The target is a DUF6984 family protein from Hymenobacter.

Target sequence: MSRPLTAKEHFLVTLLLTGTAYADQLLPCLSEQRVTEMGDGSMGSVQFYPPSVNAERRFGDAVAEVWLKDEDGMSVLVTLLVDQHGQLHELDVWKVDFSPTVNLQIPSCN

Starting nanobody, numbered sequentially along the chain: QVQLVETGGGLVQPGGSLRLSCTASGFTFSKFRMTWYRQAPGKQRELVAVILADGSFANYTDSVRGRFTISRDNTKNMVYLQMNSLKPEDTAVYYCNVPYFDSWGQGTQVTVSS

Computed backbone of the complex, before any changes:
């Protein structure tokens, strides 16, 4: 079942879009976005659900990525993806030891 | 079109070694991390190893750590899996994978049997 972005997800997507060619188009629409959680072993990846299009969606481009740390000290790579039409596709959260994310450390979360 | 072609599998005795190769095309290989998965009969695919796009970091699932080594050659668009000290539980079809493209090759069969 789809849900809105969490505050942490919203912050990460904003961080990753800022300064890219996609920012002007995609930043204003973040509050309308819905996601579904992916079966990635609880690392935290989500797939964006387009609100008005039922067309086939496939990977288009990796927009940006950032290295973060989880609470347990392990490195986590977060990557924002767009589909073939330049619309939000996936927020990929990949922890280097494949374990579940405990509490992803975000510099401006507080 | 993304294509991934795995080779190097075979039949080997316990304690033996194999080197798997994966040739990748249809995407900018050096931009993406690469992963090896395996799937034994009647089981789901499981992660085996991962290597970052520039090759600077690699990691492994616990059952293969210390025995398997993932590497890549960005000039040849190749990723490798060196498998040492093979055990019967390593018997599976091995797949290389690039994230995001939802594209899989045929895999290469590894059979560890006395």
């Amino acid at each position: 079942m789809s849900r809105p972005l969490t505050a942490k997800e919203h912050f990460l997507v904003t961080l990753l879009l800022t300064g890219t060619a996609y920012a002007d188009q995609l930043l204003p629409c973040l509050s309308e976005q819905r996601v579904t959680e992916m079966g990635d072993g609880s690392m935290g990846s989500v797939q964006f659900y387009p609100p008005s299009v039922n067309a086939e969606r496939r990977f288009g481009d990796a927009v940006a990525e950032v290295w973060l740390k989880d609470e347990d000290g392990m490195s986590v790579l977060v990557t924002l993806l767009v589909d073939q039409h330049g619309q939000l596709h996936e927020l990929d959260v990949w922890k280097v030891d494949f374990s579940p994310t405990v509490n992803l450390q975000i510099p401006s979360c507080n | 079109q993304v294509q991934l072609v795995e080779t190097g599998g075979g039949l080997v005795q316990p304690g033996g070694s194999l080197r798997l190769s994966c040739t990748a095309s249809g995407f900018t290989f050096s931009k993406f991390r690469m992963t090896w998965y395996r799937q034994a009969p009647g089981k789901q695919r499981e992660l085996v190893a991962v290597i970052l796009a520039d090759g600077s970091f690699a990691n492994y699932t616990d059952s293969v750590r210390g025995r398997f080594t993932i590497s890549r050659d960005n000039t040849k668009n190749m990723v490798y899996l060196q498998m040492n000290s093979l055990k019967p539980e390593d018997t599976a079809v091995y797949y290389c994978n690039v994230p995001y493209f939802d594209s899989w090759g045929q895999g290469t069969q590894v059979t560890v049997s006395s």

All structures and effects here are computed predictions, not measurements, and real binding may differ.

## Trial 1

What does L52T+N59Y do in the binder's CDR2?

Prediction: Binding is stronger, and this becomes the running best. Thr52 keeps leucine's contact with target Trp94 but leaves Trp67. Tyr59 trades asparagine's hydrogen bond to the target's Val96 backbone for packing against Val96 and Asp97. The binder also shifts, so neither substitution can claim the gain alone.

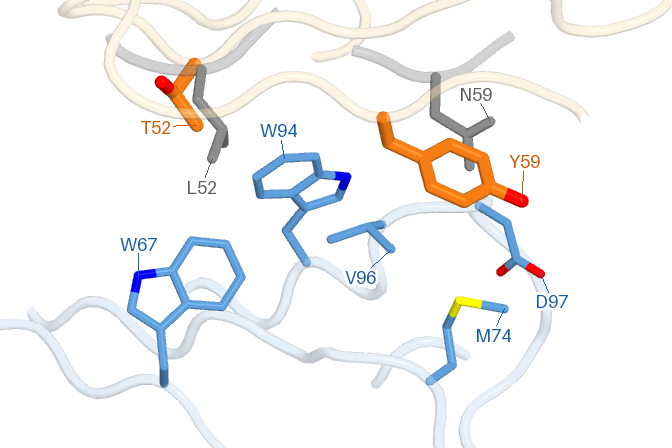
N59Y and L52T near target Trp67, Trp94, Val96 and Asp97, with old side chains gray, new ones orange and target residues blue. The close-ups each come from a single predicted structure, whose polar contacts are dashed; the discussion ignores those that don't recur across predictions.

## Trial 2

How does F27Y+R33L in CDR1 fare?

Prediction: A large loss, with no reliable placement of the binder. Phe27 only grazes target Arg58, whereas Arg33 forms a salt bridge with target Asp92 and lies against Trp94 and Phe98. Leucine cannot supply that charge, a likely cause.

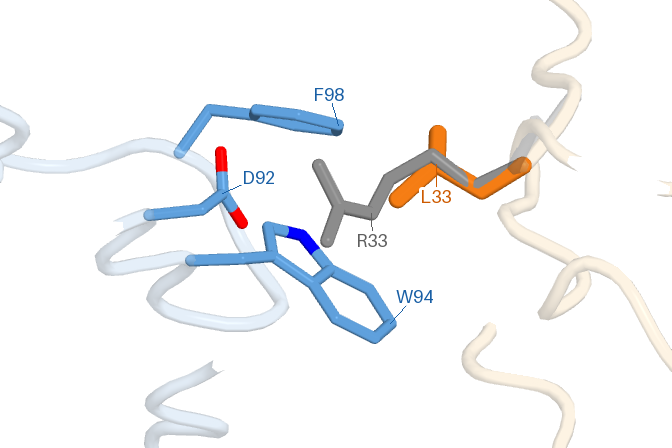
R33L overlaid on the earlier pose, by target Asp92, Trp94 and Phe98.

## Trial 3

What about F32I+R33H in the same loop?

Prediction: Binding is far weaker, and the pose is uncertain. The binder's Phe32 had rested on target Arg58. Histidine, shorter than arginine and mostly uncharged, probably cannot maintain the bridge to target Asp92.

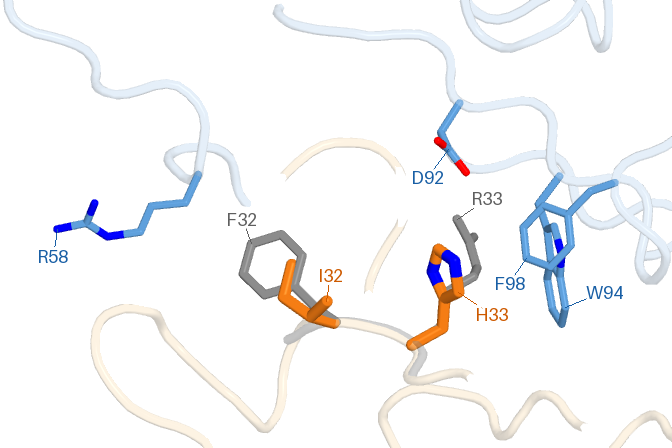
R33H and F32I overlaid on the earlier pose, by target Arg58, Asp92 and Trp94.

## Trial 4

What follows from R33G+P99E, in CDR1 and CDR3?

Prediction: The loss is large, and no dependable pose emerges. Glycine removes the partner of target Asp92, while glutamate puts a charge where proline met target Phe98. Either could hurt.

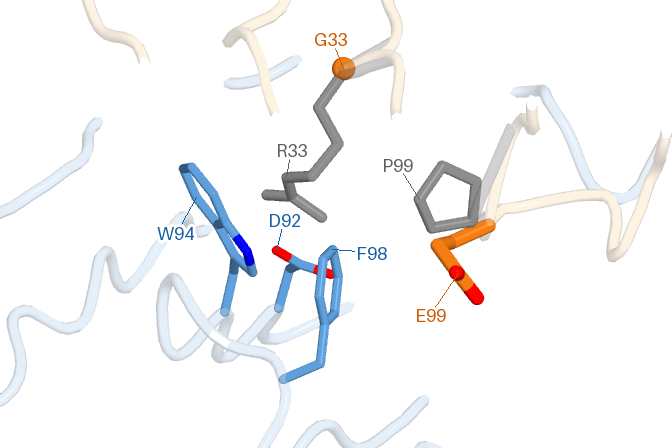
P99E and R33G overlaid on the earlier pose, by target Asp92, Trp94 and Phe98.

## Trial 5

What does F101S do in CDR3?

Prediction: A gain, and the substitution is carried forward. Phe101 only brushed target Arg58; serine sits against target Phe59. The binder shifts, bringing its Val2 and Phe27 onto that ring while giving up some contact with target Asp97 and Phe98. Removing bulk may allow this seating.

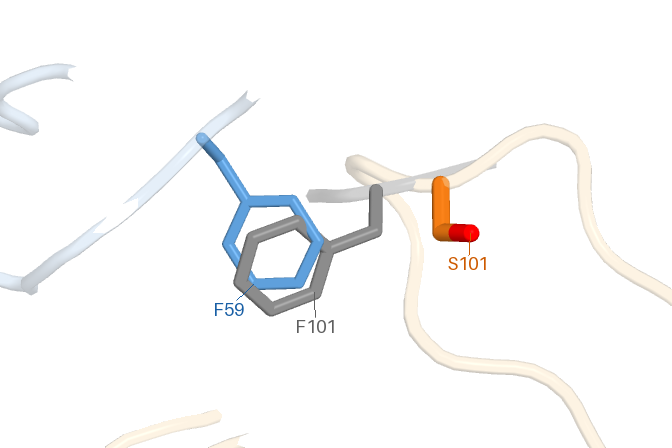
F101S by target Phe59, with the old binder overlaid on the new pose.

## Trial 6

How does Y100F+S101H in CDR3 compare?

Prediction: Binding is much weaker. Phe100 still meets target Phe59, Leu81 and Asp92, but loses tyrosine's contact with Glu90 and hydrogen bond to Asp92. His101, like serine, touches target Phe59. The missing hydroxyl or the added bulk could be responsible.

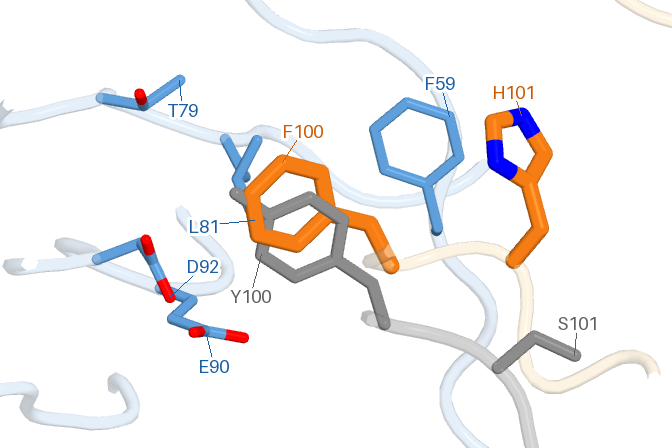
Y100F and S101H among target Phe59, Leu81, Glu90 and Asp92.

## Trial 7

And D54G+Y100D, in CDR2 and CDR3?

Prediction: A large loss, leaving the binder's position unresolved. Its Asp54 had no consistent target contact. Asp100 replaces a well-packed ring with a negative charge near target Glu90 and Asp92, so repulsion is plausible.

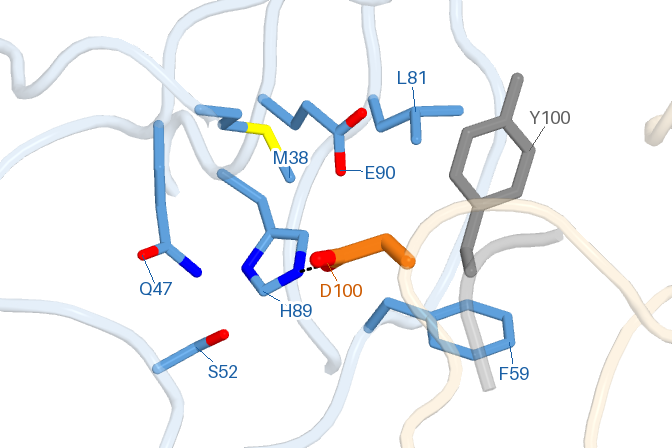
Y100D with target residues including Phe59, Leu81 and Glu90.

## Trial 8

What happens with R33F alone?

Prediction: Binding weakens greatly, with no trustworthy pose. A ring might lie against target Trp94 as arginine does, but cannot pair with Asp92. This isolates binder position 33, and, with the earlier variants, suggests it needs a long, positive side chain.

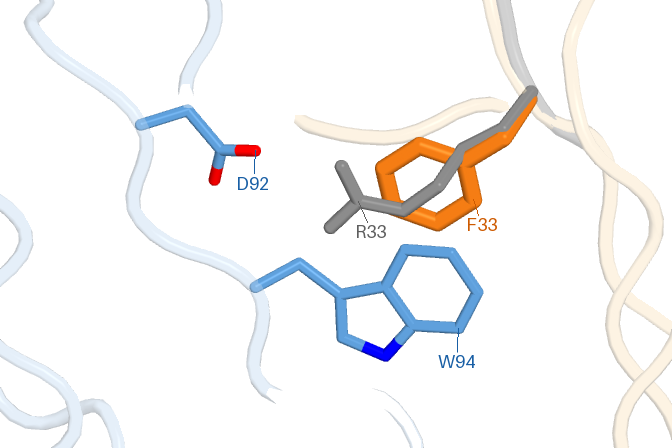
R33F overlaid on the earlier pose, by target Asp92 and Trp94.

## Trial 9

Where does T52H in CDR2 lead?

Prediction: To a large loss. Threonine in the running best nestles against target Trp67 and Trp94. Histidine leaves both and hydrogen bonds to target Glu65, apparently a poor exchange for that packing.

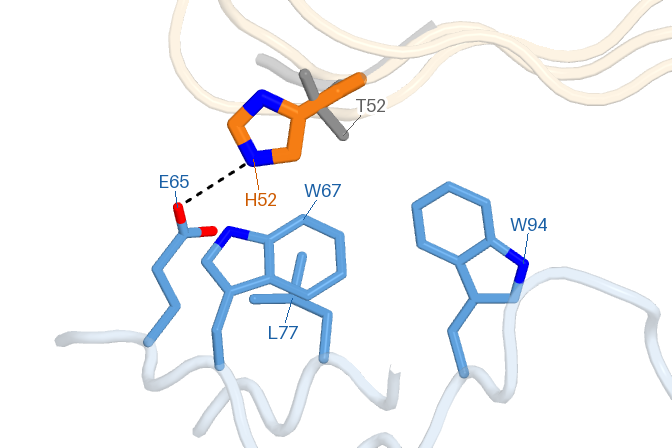
T52H near target Glu65, Trp67 and Trp94.

## Trial 10

What is the effect of Y59N+Y100H?

Prediction: Binding is far weaker. The binder's Asn59 regains its bond to the target's Val96 backbone but gives up tyrosine's packing along Val96, Asp97 and Phe98. His100 hydrogen bonds to target Glu90 and Asp92 but leaves Phe59 and Leu81. Polar bonds seem not to repay the lost packing.

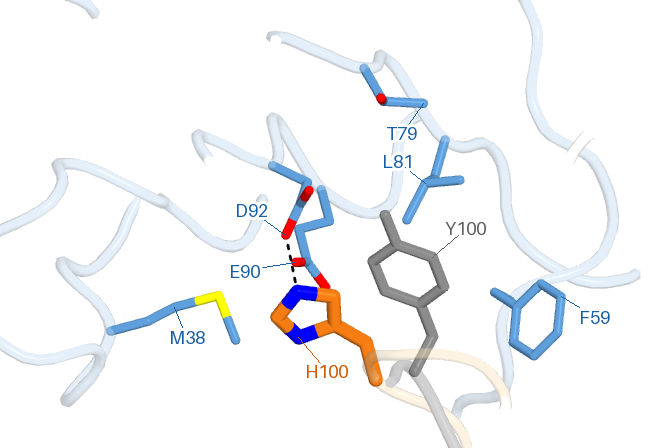
Y100H among target Phe59, Leu81, Glu90 and Asp92.

## Trial 11

How does F27L+V50I, in CDR1 and CDR2, perform?

Prediction: The loss is large. Leu27 drops phenylalanine's contact with target Phe59, while Ile50 meets target Trp94 and Phe98 just as valine does. The binder's Tyr100 also loses its hydrogen bond to target Asp92. The missing ring is a plausible cause, though not isolated.

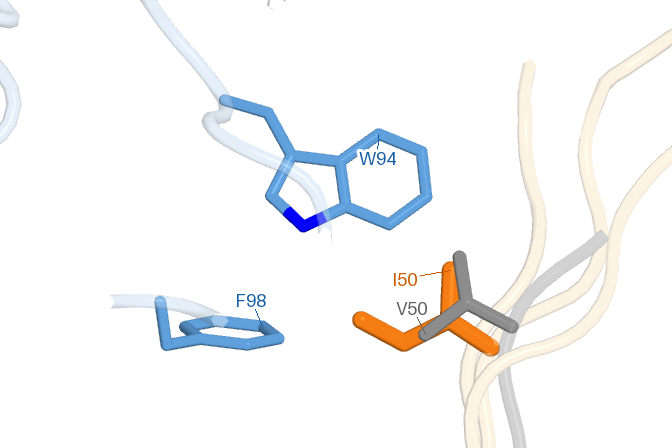
V50I against target Trp94 and Phe98.

## Trial 12

What do the charges of Y100R+S101D bring?

Prediction: Much weaker binding. In a shifted pose, Arg100 forms salt bridges with target Asp40, Glu90 and Asp92, but nears the like-charged Arg57 and abandons Phe59 and Leu81. Asp101 also loses target Phe59. Charge pairing evidently does not guarantee a better fit.

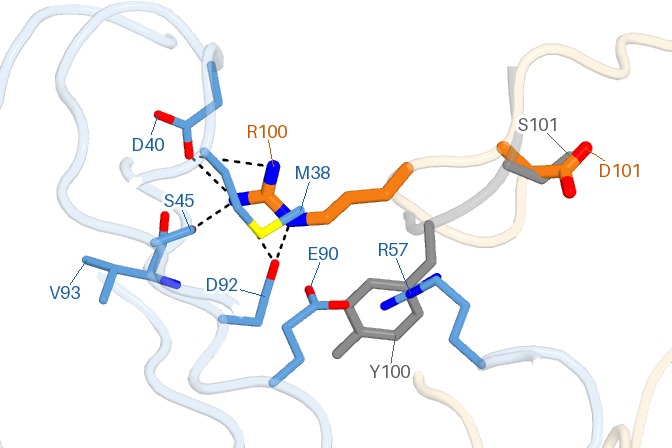
Y100R and S101D near target Asp40, Arg57, Glu90 and Asp92, with the old binder overlaid on the new pose.

## Trial 13

Does F57W in CDR2 change anything?

Prediction: Binding is weaker. Tryptophan touches target Trp94 and Val96, as phenylalanine does, so the contacts leave the loss unexplained.

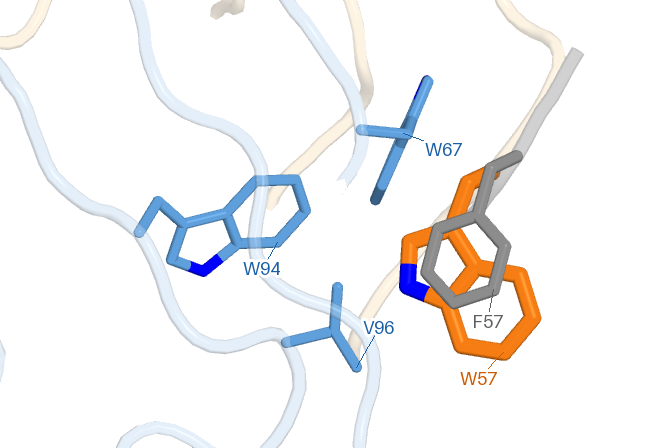
F57W near target Trp67, Trp94 and Val96.

## Trial 14

What comes of F32V+S101D, in CDR1 and CDR3?

Prediction: A gain, making this the running best. Phe32 lay against target Phe59, Asp61, Ala62 and Leu81; valine only skims Phe59 and Ala62. Asp101 keeps serine's contact with target Phe59. The binder's Thr28 now hydrogen bonds to target Asp61, which loses its salt bridge with binder Lys31. The smaller residue may let CDR1 resettle, but the credit belongs to the pair.

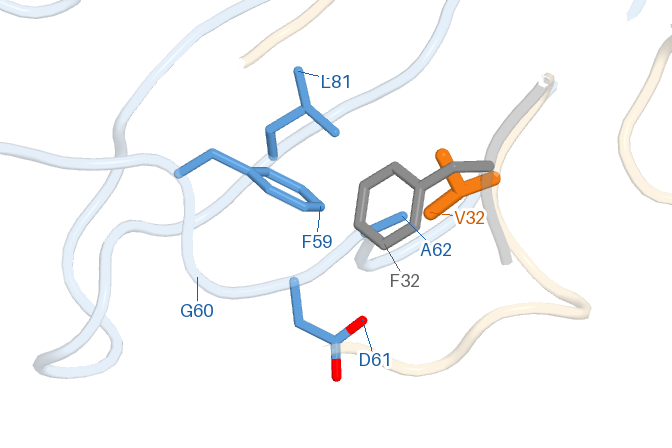
F32V near target Phe59, Asp61, Ala62 and Leu81.

## Trial 15

How about V32L+D101T at the same positions?

Prediction: Binding is far weaker. Leu32 makes fuller contact with target Phe59 and Thr101 stays against it, but the binder's Val2 and Val98 come away. Leucine may crowd that ring, or aspartate may matter at 101.

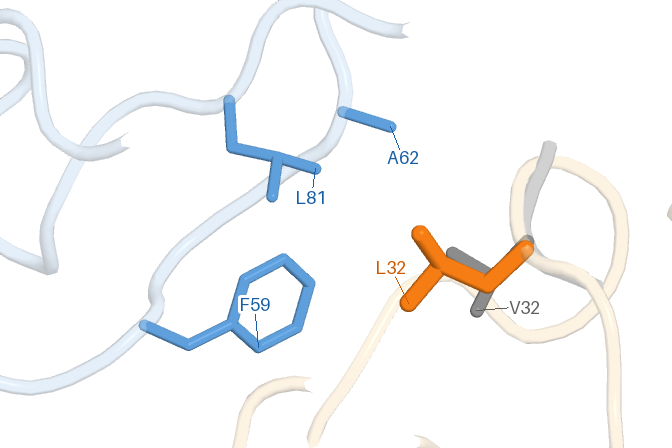
V32L near target Phe59, Ala62 and Leu81.

## Trial 16

And V32I by itself?

Prediction: Essentially no change, so valine stays. Isoleucine rests more fully on target Phe59. The binder's Lys31 regains its bridge to target Asp61 while Thr28 loses its backbone bond there, changes that may offset each other.

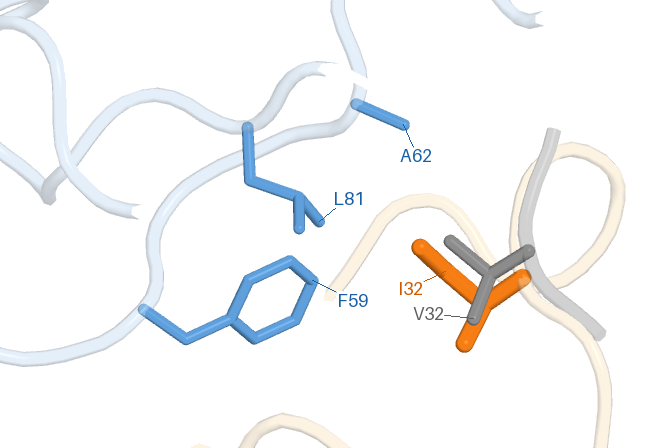
V32I near target Phe59, Ala62 and Leu81.

## Trial 17

What does Y59S do in CDR2?

Prediction: A loss. Serine touches target Trp94 and hydrogen bonds to the Val96 backbone, but gives up tyrosine's contact with Phe98. The binder's Thr28 also lets go of target Asp61. Ring packing seems worth more here than a small polar group.

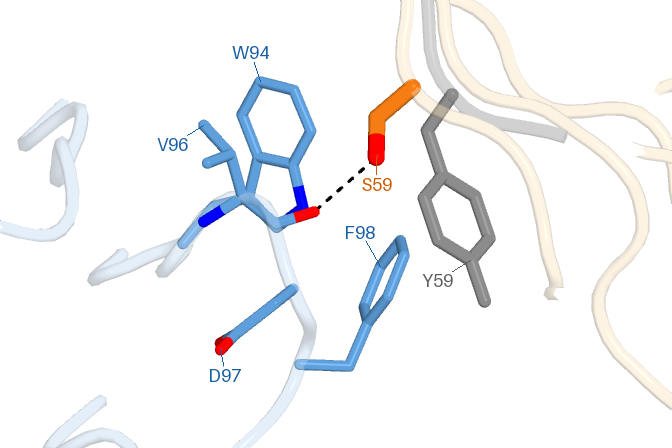
Y59S near target Trp94, Val96, Asp97 and Phe98.

## Trial 18

What results from G26Y+Y100V, in CDR1 and CDR3?

Prediction: Binding is much weaker. Gly26 hardly met target Gly60; tyrosine reaches target Phe59, while the binder's Val2 and Phe27 leave it. Val100 keeps target Leu81 and Asp92 but also loses Phe59. The new ring may displace better partners, or valine may be too short.

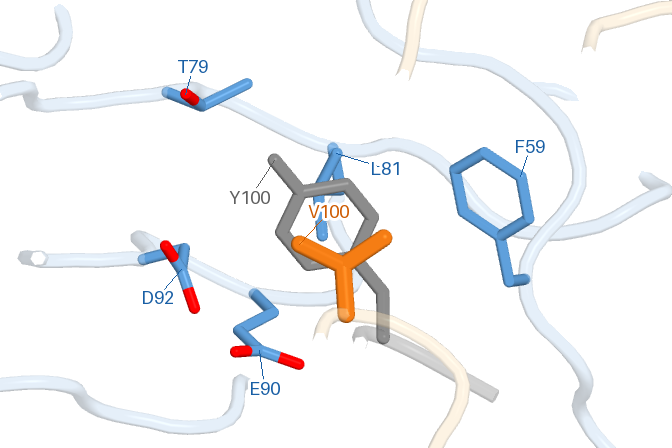
Y100V near target Phe59, Leu81 and Asp92.

## What this target wants

The best design comes from trial 14 and carries F32V+L52T+N59Y+F101D. Its predicted binding is far stronger than the starting nanobody's, with a confidently modelled interface.

Final sequence: QVQLVETGGGLVQPGGSLRLSCTASGFTFSKVRMTWYRQAPGKQRELVAVITADGSFAYYTDSVRGRFTISRDNTKNMVYLQMNSLKPEDTAVYYCNVPYDDSWGQGTQVTVSS

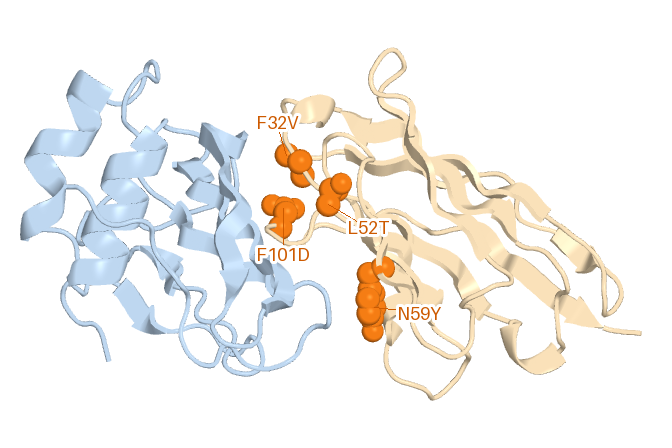
The final complex, with the target pale blue, the binder pale orange and side chains that differ from the start as orange spheres.

The predictions favor arginine at binder position 33, pairing with target Asp92 and lying against Trp94. They also favor tyrosine at 100, spanning target Phe59, Leu81 and Asp92, although its replacements always came with another substitution.

The target's Trp67, Trp94, Val96 and Phe98 suit close packing from the binder's compact Val50 and Thr52, its Leu47, and its aromatic Phe57 and Tyr59. Target Phe59 is best surrounded by the binder's Val2, Phe27, Val98 and a small polar residue at 101. Valine or isoleucine serves at binder position 32, with Thr28 hydrogen bonding to target Asp61.

The predictions argue against replacing the binder's Arg33, placing histidine at 52, enlarging Phe57, or trading either interface tyrosine's packing for extra hydrogen bonds or salt bridges.